# Mutating a nanobody against a Bacillus substrate-binding protein

The surface that this nanobody covered was mostly helical, with acidic side chains lying beside a patch of aliphatic and aromatic ones. It belonged to our target, the substrate-binding protein of a Bacillus branched-chain amino acid ABC transporter.

The target, possibly a single domain: MSLRDLDTVDFMGYDEDKKVAYLIIVDEEDWKDEEKHIDLLEEKINLYLGFIESEEVYERYPEVKGYNFVIKIYGKYRCTKWGKEFLEKVDEVLVEAGYGFQYVHKPFDEPEQTNNITD

The starting nanobody: QVQLQESGGGLVQAGGSLRLSCTTSGFTFRSYTVSWFRQAPGEEREFVGAITVITGSTDYADSVKGRFTISRDNAKNTFYLQMNSLKTEDTAVYYCAASPLINVYPREDKMYWGQGTQVTVSS

The predicted pose of the binder on its target:
Amino acid sequence: MSLRDLDTVDFMGYDEDKKVAYLIIVDEEDWKDEEKHIDLLEEKINLYLGFIESEEVYERYPEVKGYNFVIKIYGKYRCTKWGKEFLEKVDEVLVEAGYGFQYVHKPFDEPEQTNNITD
Amino acid sequence: QVQLQESGGGLVQAGGSLRLSCTTSGFTFRSYTVSWFRQAPGEEREFVGAITVITGSTDYADSVKGRFTISRDNAKNTFYLQMNSLKTEDTAVYYCAASPLINVYPREDKMYWGQGTQVTVSS
């Protein structure tokens, strides 16, 4: 699963008490090619929006009917300044459209990629 | 498949008005922006204005601000470009285009395009 897999939703998460469904993107790309990385994120996010708005999400996950949707990104690598600015603009657009948005830096087993800054 | 088709182009005298239509199909989602562009012969394609479908928010190029208005049909997938106080420099092929909601840094190669409609403003 990766940003380059545009045919699937990576993961679903649920909070039954709050009626929130998380459509999770696993972002394993580094930020060395920022323009390409931004393009991949835009495509994946729009894929997830299409999955929700076509109502296909309810065919695959009928339990989330009536839930609010949050797009959540787990980024393996720390984003750049440009990446942060992009994510802030994505948040503004999604919130205005009635979606939630979250970005979390969560390094895997790479010791040189530890993020000491909160989300 | 997202498809767009323009109509309503033609010949109009300077100072006149014309309304273009963009009929869209294949939208199963409300997560699109619909835009108008124009291209005069020998020129690059120029942004005219846009409407974000979900919010109804509009934006216009400075060269047309106050003269052109984008609107939509509430019950249909049809978008309008109302062009008032037309000038000869407004002569161009006009295109409607659609882009996904998340298009923070807009790029023409990420958009769906109509075939265009000719607008000619005579003096």
């Amino acid at each position: 699963m990766s940003l380059r897999d545009l045919d699937t939703v990576d993961f679903m998460g649920y909070d039954e008490d709050k009626k929130v469904a998380y459509l999770i993107i696993v972002d394993e790309e580094d930020w060395k090619d920022e323009e390409k990385h931004i393009d991949l994120l835009e495509e994946k996010i729009n894929l997830y929006l299409g999955f929700i708005e076509s109502e296909e999400v309810y065919e695959r996950y009928p339990e989330v009917k009536g839930y609010n949707f949050v797009i959540k990104i787990y980024g393996k690598y720390r984003c750049t300044k440009w990446g942060k600015e992009f994510l802030e603009k994505v948040d503004e657009v999604l919130v205005e459209a009635g979606y939630g948005f979250q970005y979390v830096h969560k390094p895997f087993d790479e010791p040189e990629q530890t993020n000491n800054i909160t989300d | 498949q997202v498809q767009l088709q323009e109509s309503g182009g033609g010949l109009v005298q300077a100072g006149g008005s014309l309304r273009l239509s963009c009929t869209t199909s294949g939208f199963t989602f409300r997560s699109y922006t619909v835009s108008w562009f124009r291209q005069a012969p020998g020129e690059e394609r120029e942004f005219v204005g846009a409407i974000t479908v979900i919010t109804g928010s509009t934006d216009y190029a400075d060269s047309v601000k106050g003269r052109f208005t984008i609107s939509r049909d509430n019950a249909k997938n049809t978008f309008y470009l109302q062009m008032n106080s037309l000038k000869t420099e407004d002569t161009a092929v006009y295109y409607c285009a659609a882009s996904p909601l998340i298009n923070v840094y807009p790029r023409e190669d990420k958009m769906y395009w109509g075939q265009g409609t000719q607008v000619t403003v005579s003096s």

Residues were numbered sequentially along each chain, not by an antibody scheme. Every structure and binding effect here came from calculation rather than experiment. Each step mutated the parent, meaning the best nanobody so far.

## Threonine 28 to glutamate

We began in CDR1, changing threonine 28, which grazed the target's Glu53, to glutamate. Predicted binding was essentially unchanged, and the parent stayed. Glu28 found no lasting partner, suggesting a peripheral position.

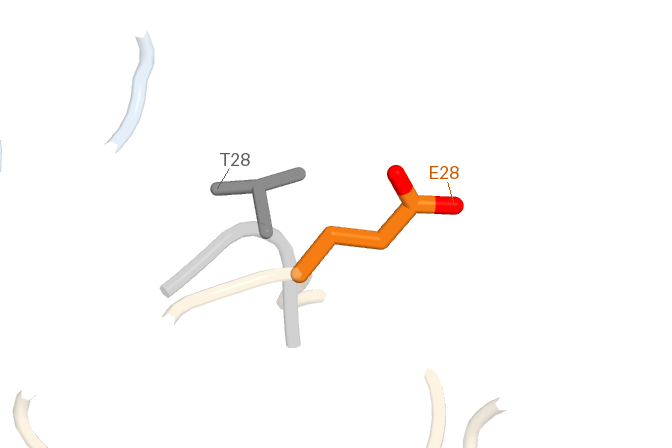
Threonine 28 to glutamate, old side chain gray and new orange, with no target residue (blue in other close-ups) near enough to draw. In every panel, a dashed line is a polar contact in that particular model; the text goes by what most predictions agree on, which may be fewer bonds.

## Arginine 107 to phenylalanine

In CDR3, arginine 107 formed a salt bridge with the target's Asp39. Mutating it to phenylalanine reduced predicted binding. The ring lay against the target's Glu35, Ile38 and Trp82, and CDR2 contacts shifted, but apparently none of this made up for the lost charge pair.

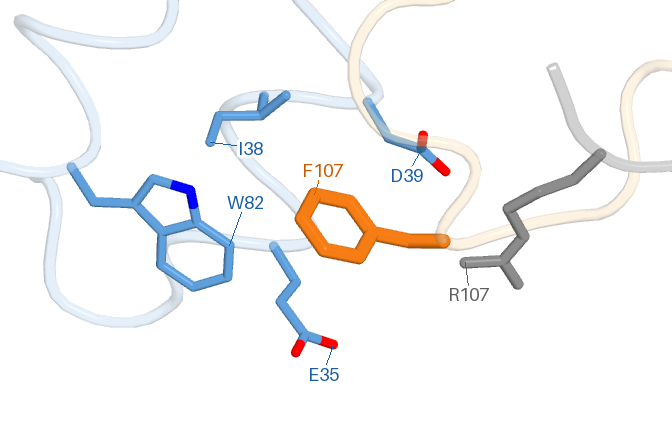
Arginine 107 to phenylalanine, the old binder overlaid on the new pose, with target Glu35, Ile38, Asp39 and Trp82.

## Proline 106 to glycine

Next door, proline 106, which had no stable target contact, became glycine. Predicted binding improved, and the mutation was carried forward. Gly106 made no stable contact either, but the nanobody's Val104 reached target Val90, while its Tyr105 traded packing against target Ile38, Trp82 and Phe86 for Lys89. A more flexible backbone may have let CDR3 settle differently.

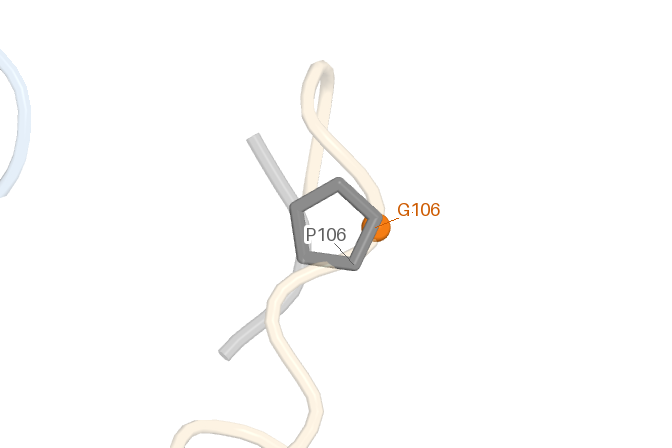
Proline 106 to glycine, with no target residue close enough to draw.

## Leucine 101 to asparagine

Leucine 101 in CDR3 rested against the target's Leu49 and Val93. With asparagine there, predicted binding was reduced. Asn101 kept only Leu49, and the nanobody's Ser31 lost a hydrogen bond to target Glu53. A polar amide probably suited these hydrophobic neighbours poorly.

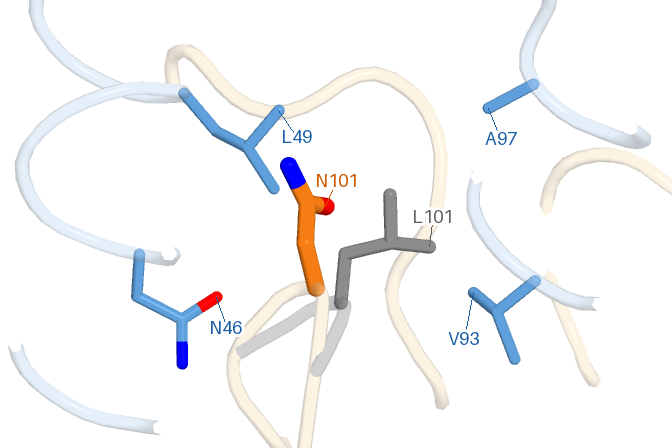
Leucine 101 to asparagine, with target Asn46, Leu49, Val93 and Ala97.

## Leucine 101 to valine, arginine 107 to tyrosine

This step changed leucine 101 to valine and arginine 107 to tyrosine. The leucine touched target Leu49 and Val93, and the arginine by now paired with both Glu35 and Asp39. Predicted binding was sharply reduced. Val101 only skimmed the target's Asn46, Leu49 and Val93, and Tyr107 hardly reached Glu35. Shorter reach and lost charge could both have mattered, and this step could not separate them.

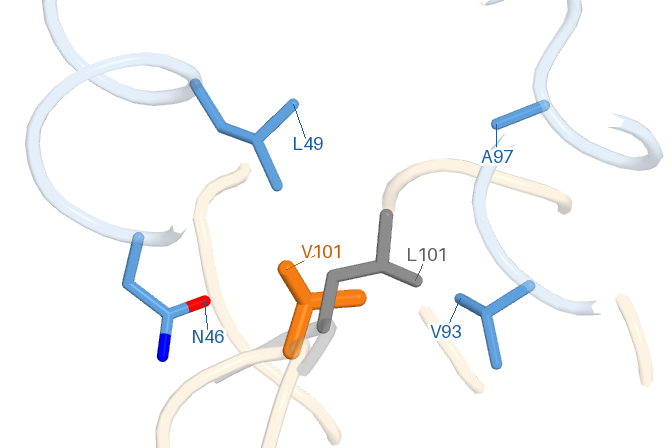
Leucine 101 to valine, with target Asn46, Leu49, Val93 and Ala97.

## Serine 31 to alanine, threonine 33 to isoleucine

Back in CDR1, serine 31 went to alanine and threonine 33 to isoleucine. The serine had hydrogen-bonded to target Glu53, whereas the threonine had no regular partner. The pair improved predicted binding, and both joined the parent. Ala31 nestled against target Leu49 and Glu53, the nanobody's Ile54 also met Glu53, and Ile33 made no lasting contact. Nonpolar packing may have outweighed the lost hydrogen bonds, though neither mutation was tested alone.

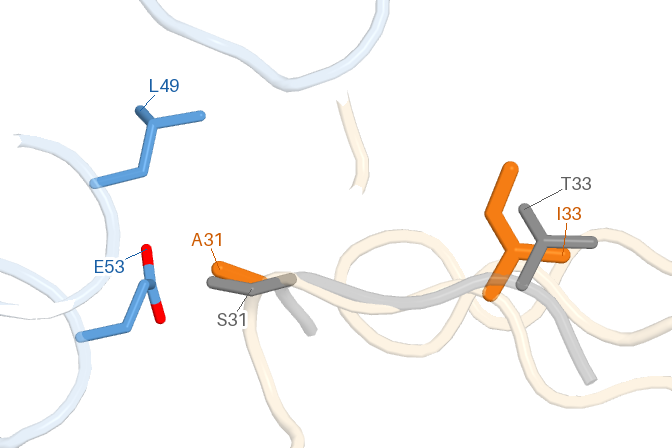
Serine 31 to alanine and threonine 33 to isoleucine, with target Leu49 and Glu53.

## Phenylalanine 29 to leucine

Phenylalanine 29, another CDR1 residue without a stable target contact, became leucine. Predicted binding was improved, giving us a new parent. Leu29 did not engage the target either, although the nanobody's Ile54 switched from target Glu53 to Tyr99. The contacts did not clearly explain the gain.

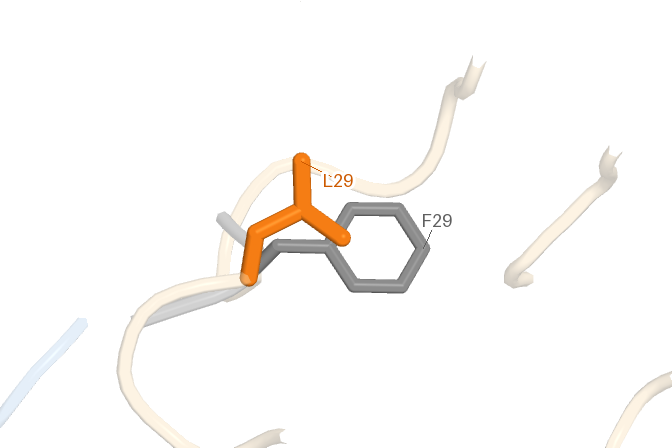
Phenylalanine 29 to leucine, with no target residue within drawing range.

## Isoleucine 54 to glycine

In CDR2, isoleucine 54 leaned on the target's Ala97 and Tyr99. Changing it to glycine greatly reduced predicted binding. Both contacts vanished, as did one between the nanobody's Thr28 and target Ser54. The isoleucine seemed to provide a hydrophobic foothold for this loop.

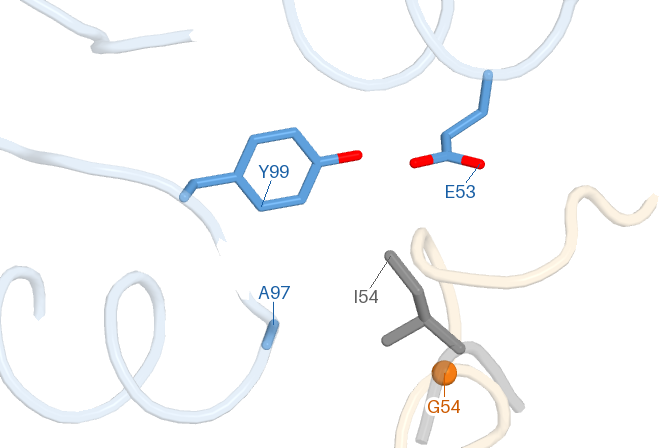
Isoleucine 54 to glycine, with target Glu53, Ala97 and Tyr99.

## Proline 100 to asparagine, tyrosine 105 to phenylalanine

Two CDR3 mutations came together, proline 100 to asparagine and tyrosine 105 to phenylalanine. The proline touched target Asn46, while the tyrosine lay against target Trp82 and Lys89 and hydrogen-bonded to the tryptophan. The result was reduced predicted binding. Asn100 kept Asn46, and Phe105 added target Ile38 and Phe86 but lost the hydrogen bond. Some CDR1 and CDR2 contacts also slipped. The cost may have come from losing the hydroxyl, the proline's rigidity, or both.

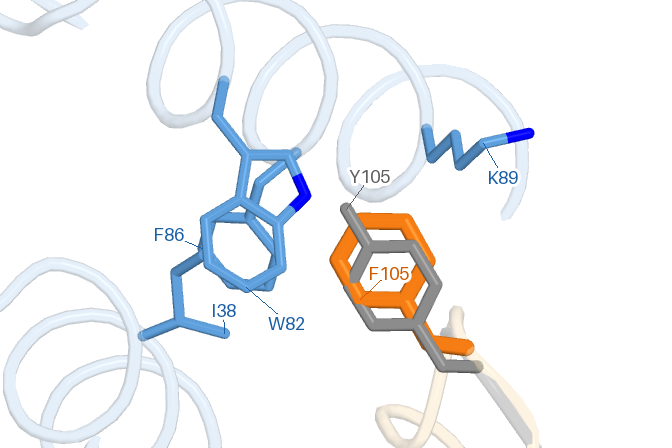
Tyrosine 105 to phenylalanine, with target Ile38, Trp82, Phe86 and Lys89.

## Alanine 31 to isoleucine, isoleucine 102 to tyrosine

Next we changed alanine 31 to isoleucine and isoleucine 102 to tyrosine. The alanine touched target Leu49 and Glu53. Ile102, in CDR3, sat among target Glu42, Asn46, Val90, Val93 and Leu94, its backbone hydrogen-bonded to Asn46. Predicted binding was severely reduced. The nanobody could no longer be placed reliably, so we had no new contacts to trust. Either larger side chain might have crowded the interface.

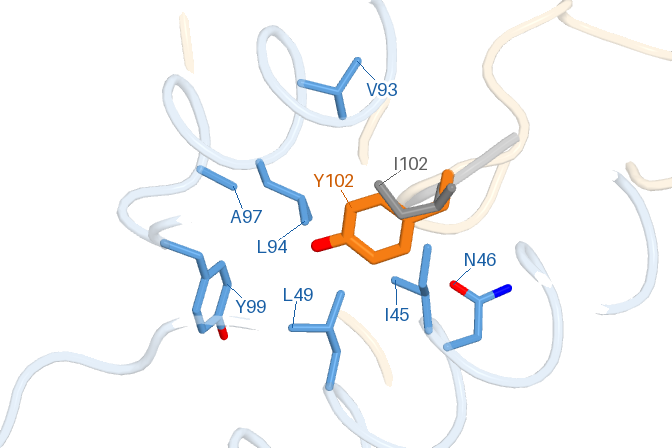
Isoleucine 102 to tyrosine, with target residues including Ile45, Asn46, Leu49, Val93 and Leu94.

## Arginine 107 to tyrosine

Arginine 107 to tyrosine then came alone, replacing the partner of target Glu35 and Asp39. Predicted binding was strongly reduced. Tyr107 held no stable contact. Both aromatic replacements had now fared poorly, suggesting that this acidic spot favored a positive charge.

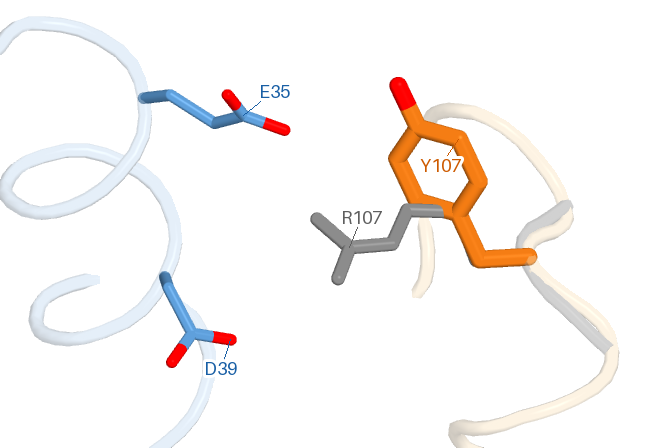
Arginine 107 to tyrosine, with target Glu35 and Asp39.

## Isoleucine 102 to leucine

Isoleucine 102, still among target Glu42, Asn46, Val90, Val93 and Leu94, became its isomer leucine. This reduced predicted binding. Leu102 kept the backbone hydrogen bond, Val90 and Val93, and gained target Ile45, but lost packing against Glu42, Asn46 and Leu94. With size held constant, the position of the branch probably mattered.

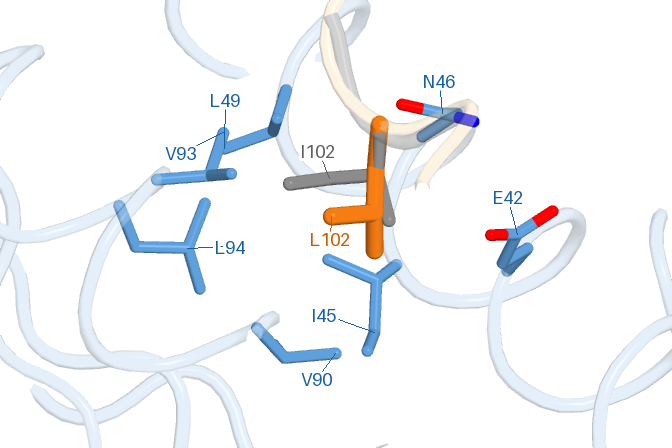
Isoleucine 102 to leucine, with target Glu42, Ile45, Asn46, Leu49, Val90, Val93 and Leu94.

## Valine 104 to tyrosine

Valine 104 in CDR3 touched target Phe86, Lys89 and Val90, and its backbone hydrogen-bonded to Glu42. When it became tyrosine, predicted binding was reduced by a wide margin. Tyr104 kept all those partners except Val90, and neighbouring Tyr105 lost target Lys89. The ring was perhaps too large to sit where valine had.

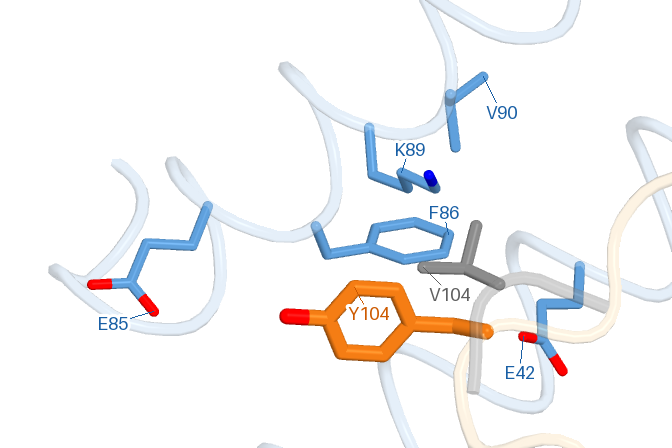
Valine 104 to tyrosine, with target Glu42, Glu85, Phe86, Lys89 and Val90.

## Tyrosine 105 to glycine

Tyrosine 105, which engaged target Trp82 and Lys89, was mutated to glycine. A large reduction in predicted binding followed. Gly105 merely brushed target Glu42. Removing both ring and hydroxyl likely cost the loop an anchor, and may have left it too mobile.

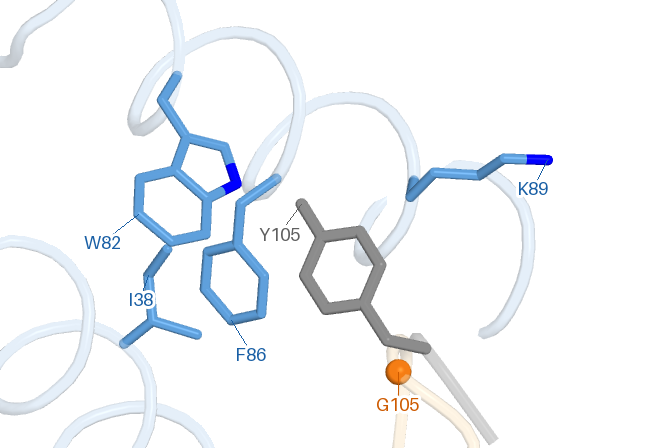
Tyrosine 105 to glycine, with target Ile38, Trp82, Phe86 and Lys89.

## Threonine 55 to asparagine, leucine 101 to tyrosine

This step paired threonine 55 to asparagine, in CDR2, with leucine 101 to tyrosine. The threonine grazed target Glu96 and Ala97, and the leucine lay against Leu49 and Val93. Predicted binding was greatly reduced. Asn55 kept the same faint contacts. Tyr101 retained the leucine's partners, adding target Ala97 and hydrogen bonds to Asn46 and the Val93 backbone, while the nanobody's Ala31 lost target Glu53. These contacts did not explain so large a drop, and neither mutation could be blamed alone.

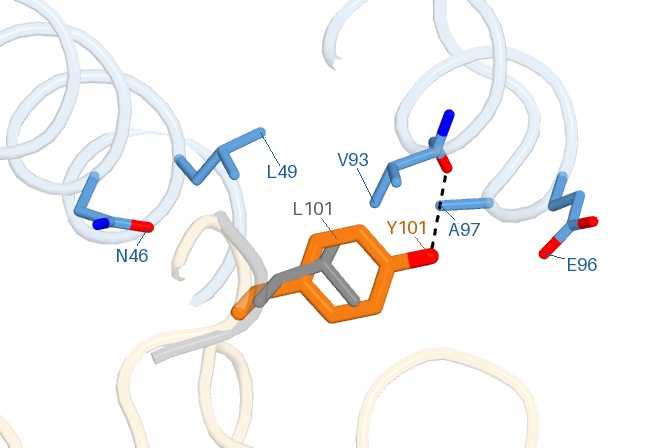
Leucine 101 to tyrosine, with target Asn46, Leu49, Val93, Glu96 and Ala97.

## What the target asked of a binder

The best design carried proline 106 to glycine, serine 31 to alanine, threonine 33 to isoleucine and phenylalanine 29 to leucine. Its predicted binding was greatly improved over the start, and its interface was modelled with confidence.

Its sequence: QVQLQESGGGLVQAGGSLRLSCTTSGFTLRAYIVSWFRQAPGEEREFVGAITVITGSTDYADSVKGRFTISRDNAKNTFYLQMNSLKTEDTAVYYCAASPLINVYGREDKMYWGQGTQVTVSS

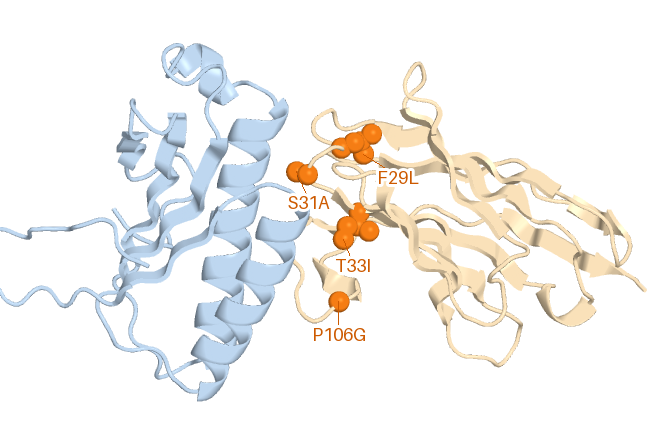
The final complex, target pale blue and nanobody pale orange, with side chains that differ from the start as orange spheres.

The predictions favored an interface carried mainly by CDR3. Its aliphatic Leu101, Ile102 and Val104 covered the hydrophobic patch around target Leu49, Phe86, Val90 and Val93, with backbone hydrogen bonds to Asn46 and Glu42. Its Tyr105 offered target Trp82 a ring and a hydrogen bond. Its Arg107 and the untested Lys110 supplied positive charge to target Glu35, Asp39 and Glu42. Hydrophobic Ile54 added support from CDR2.

The predicted gains came around those anchors, from Gly106, Leu29 and the pair of Ala31 and Ile33. The predictions disfavored replacing Leu101 with a polar residue, reshaping Ile102, enlarging Val104, stripping Ile54 or Tyr105 to glycine, and trading the charge of Arg107 for an aromatic ring.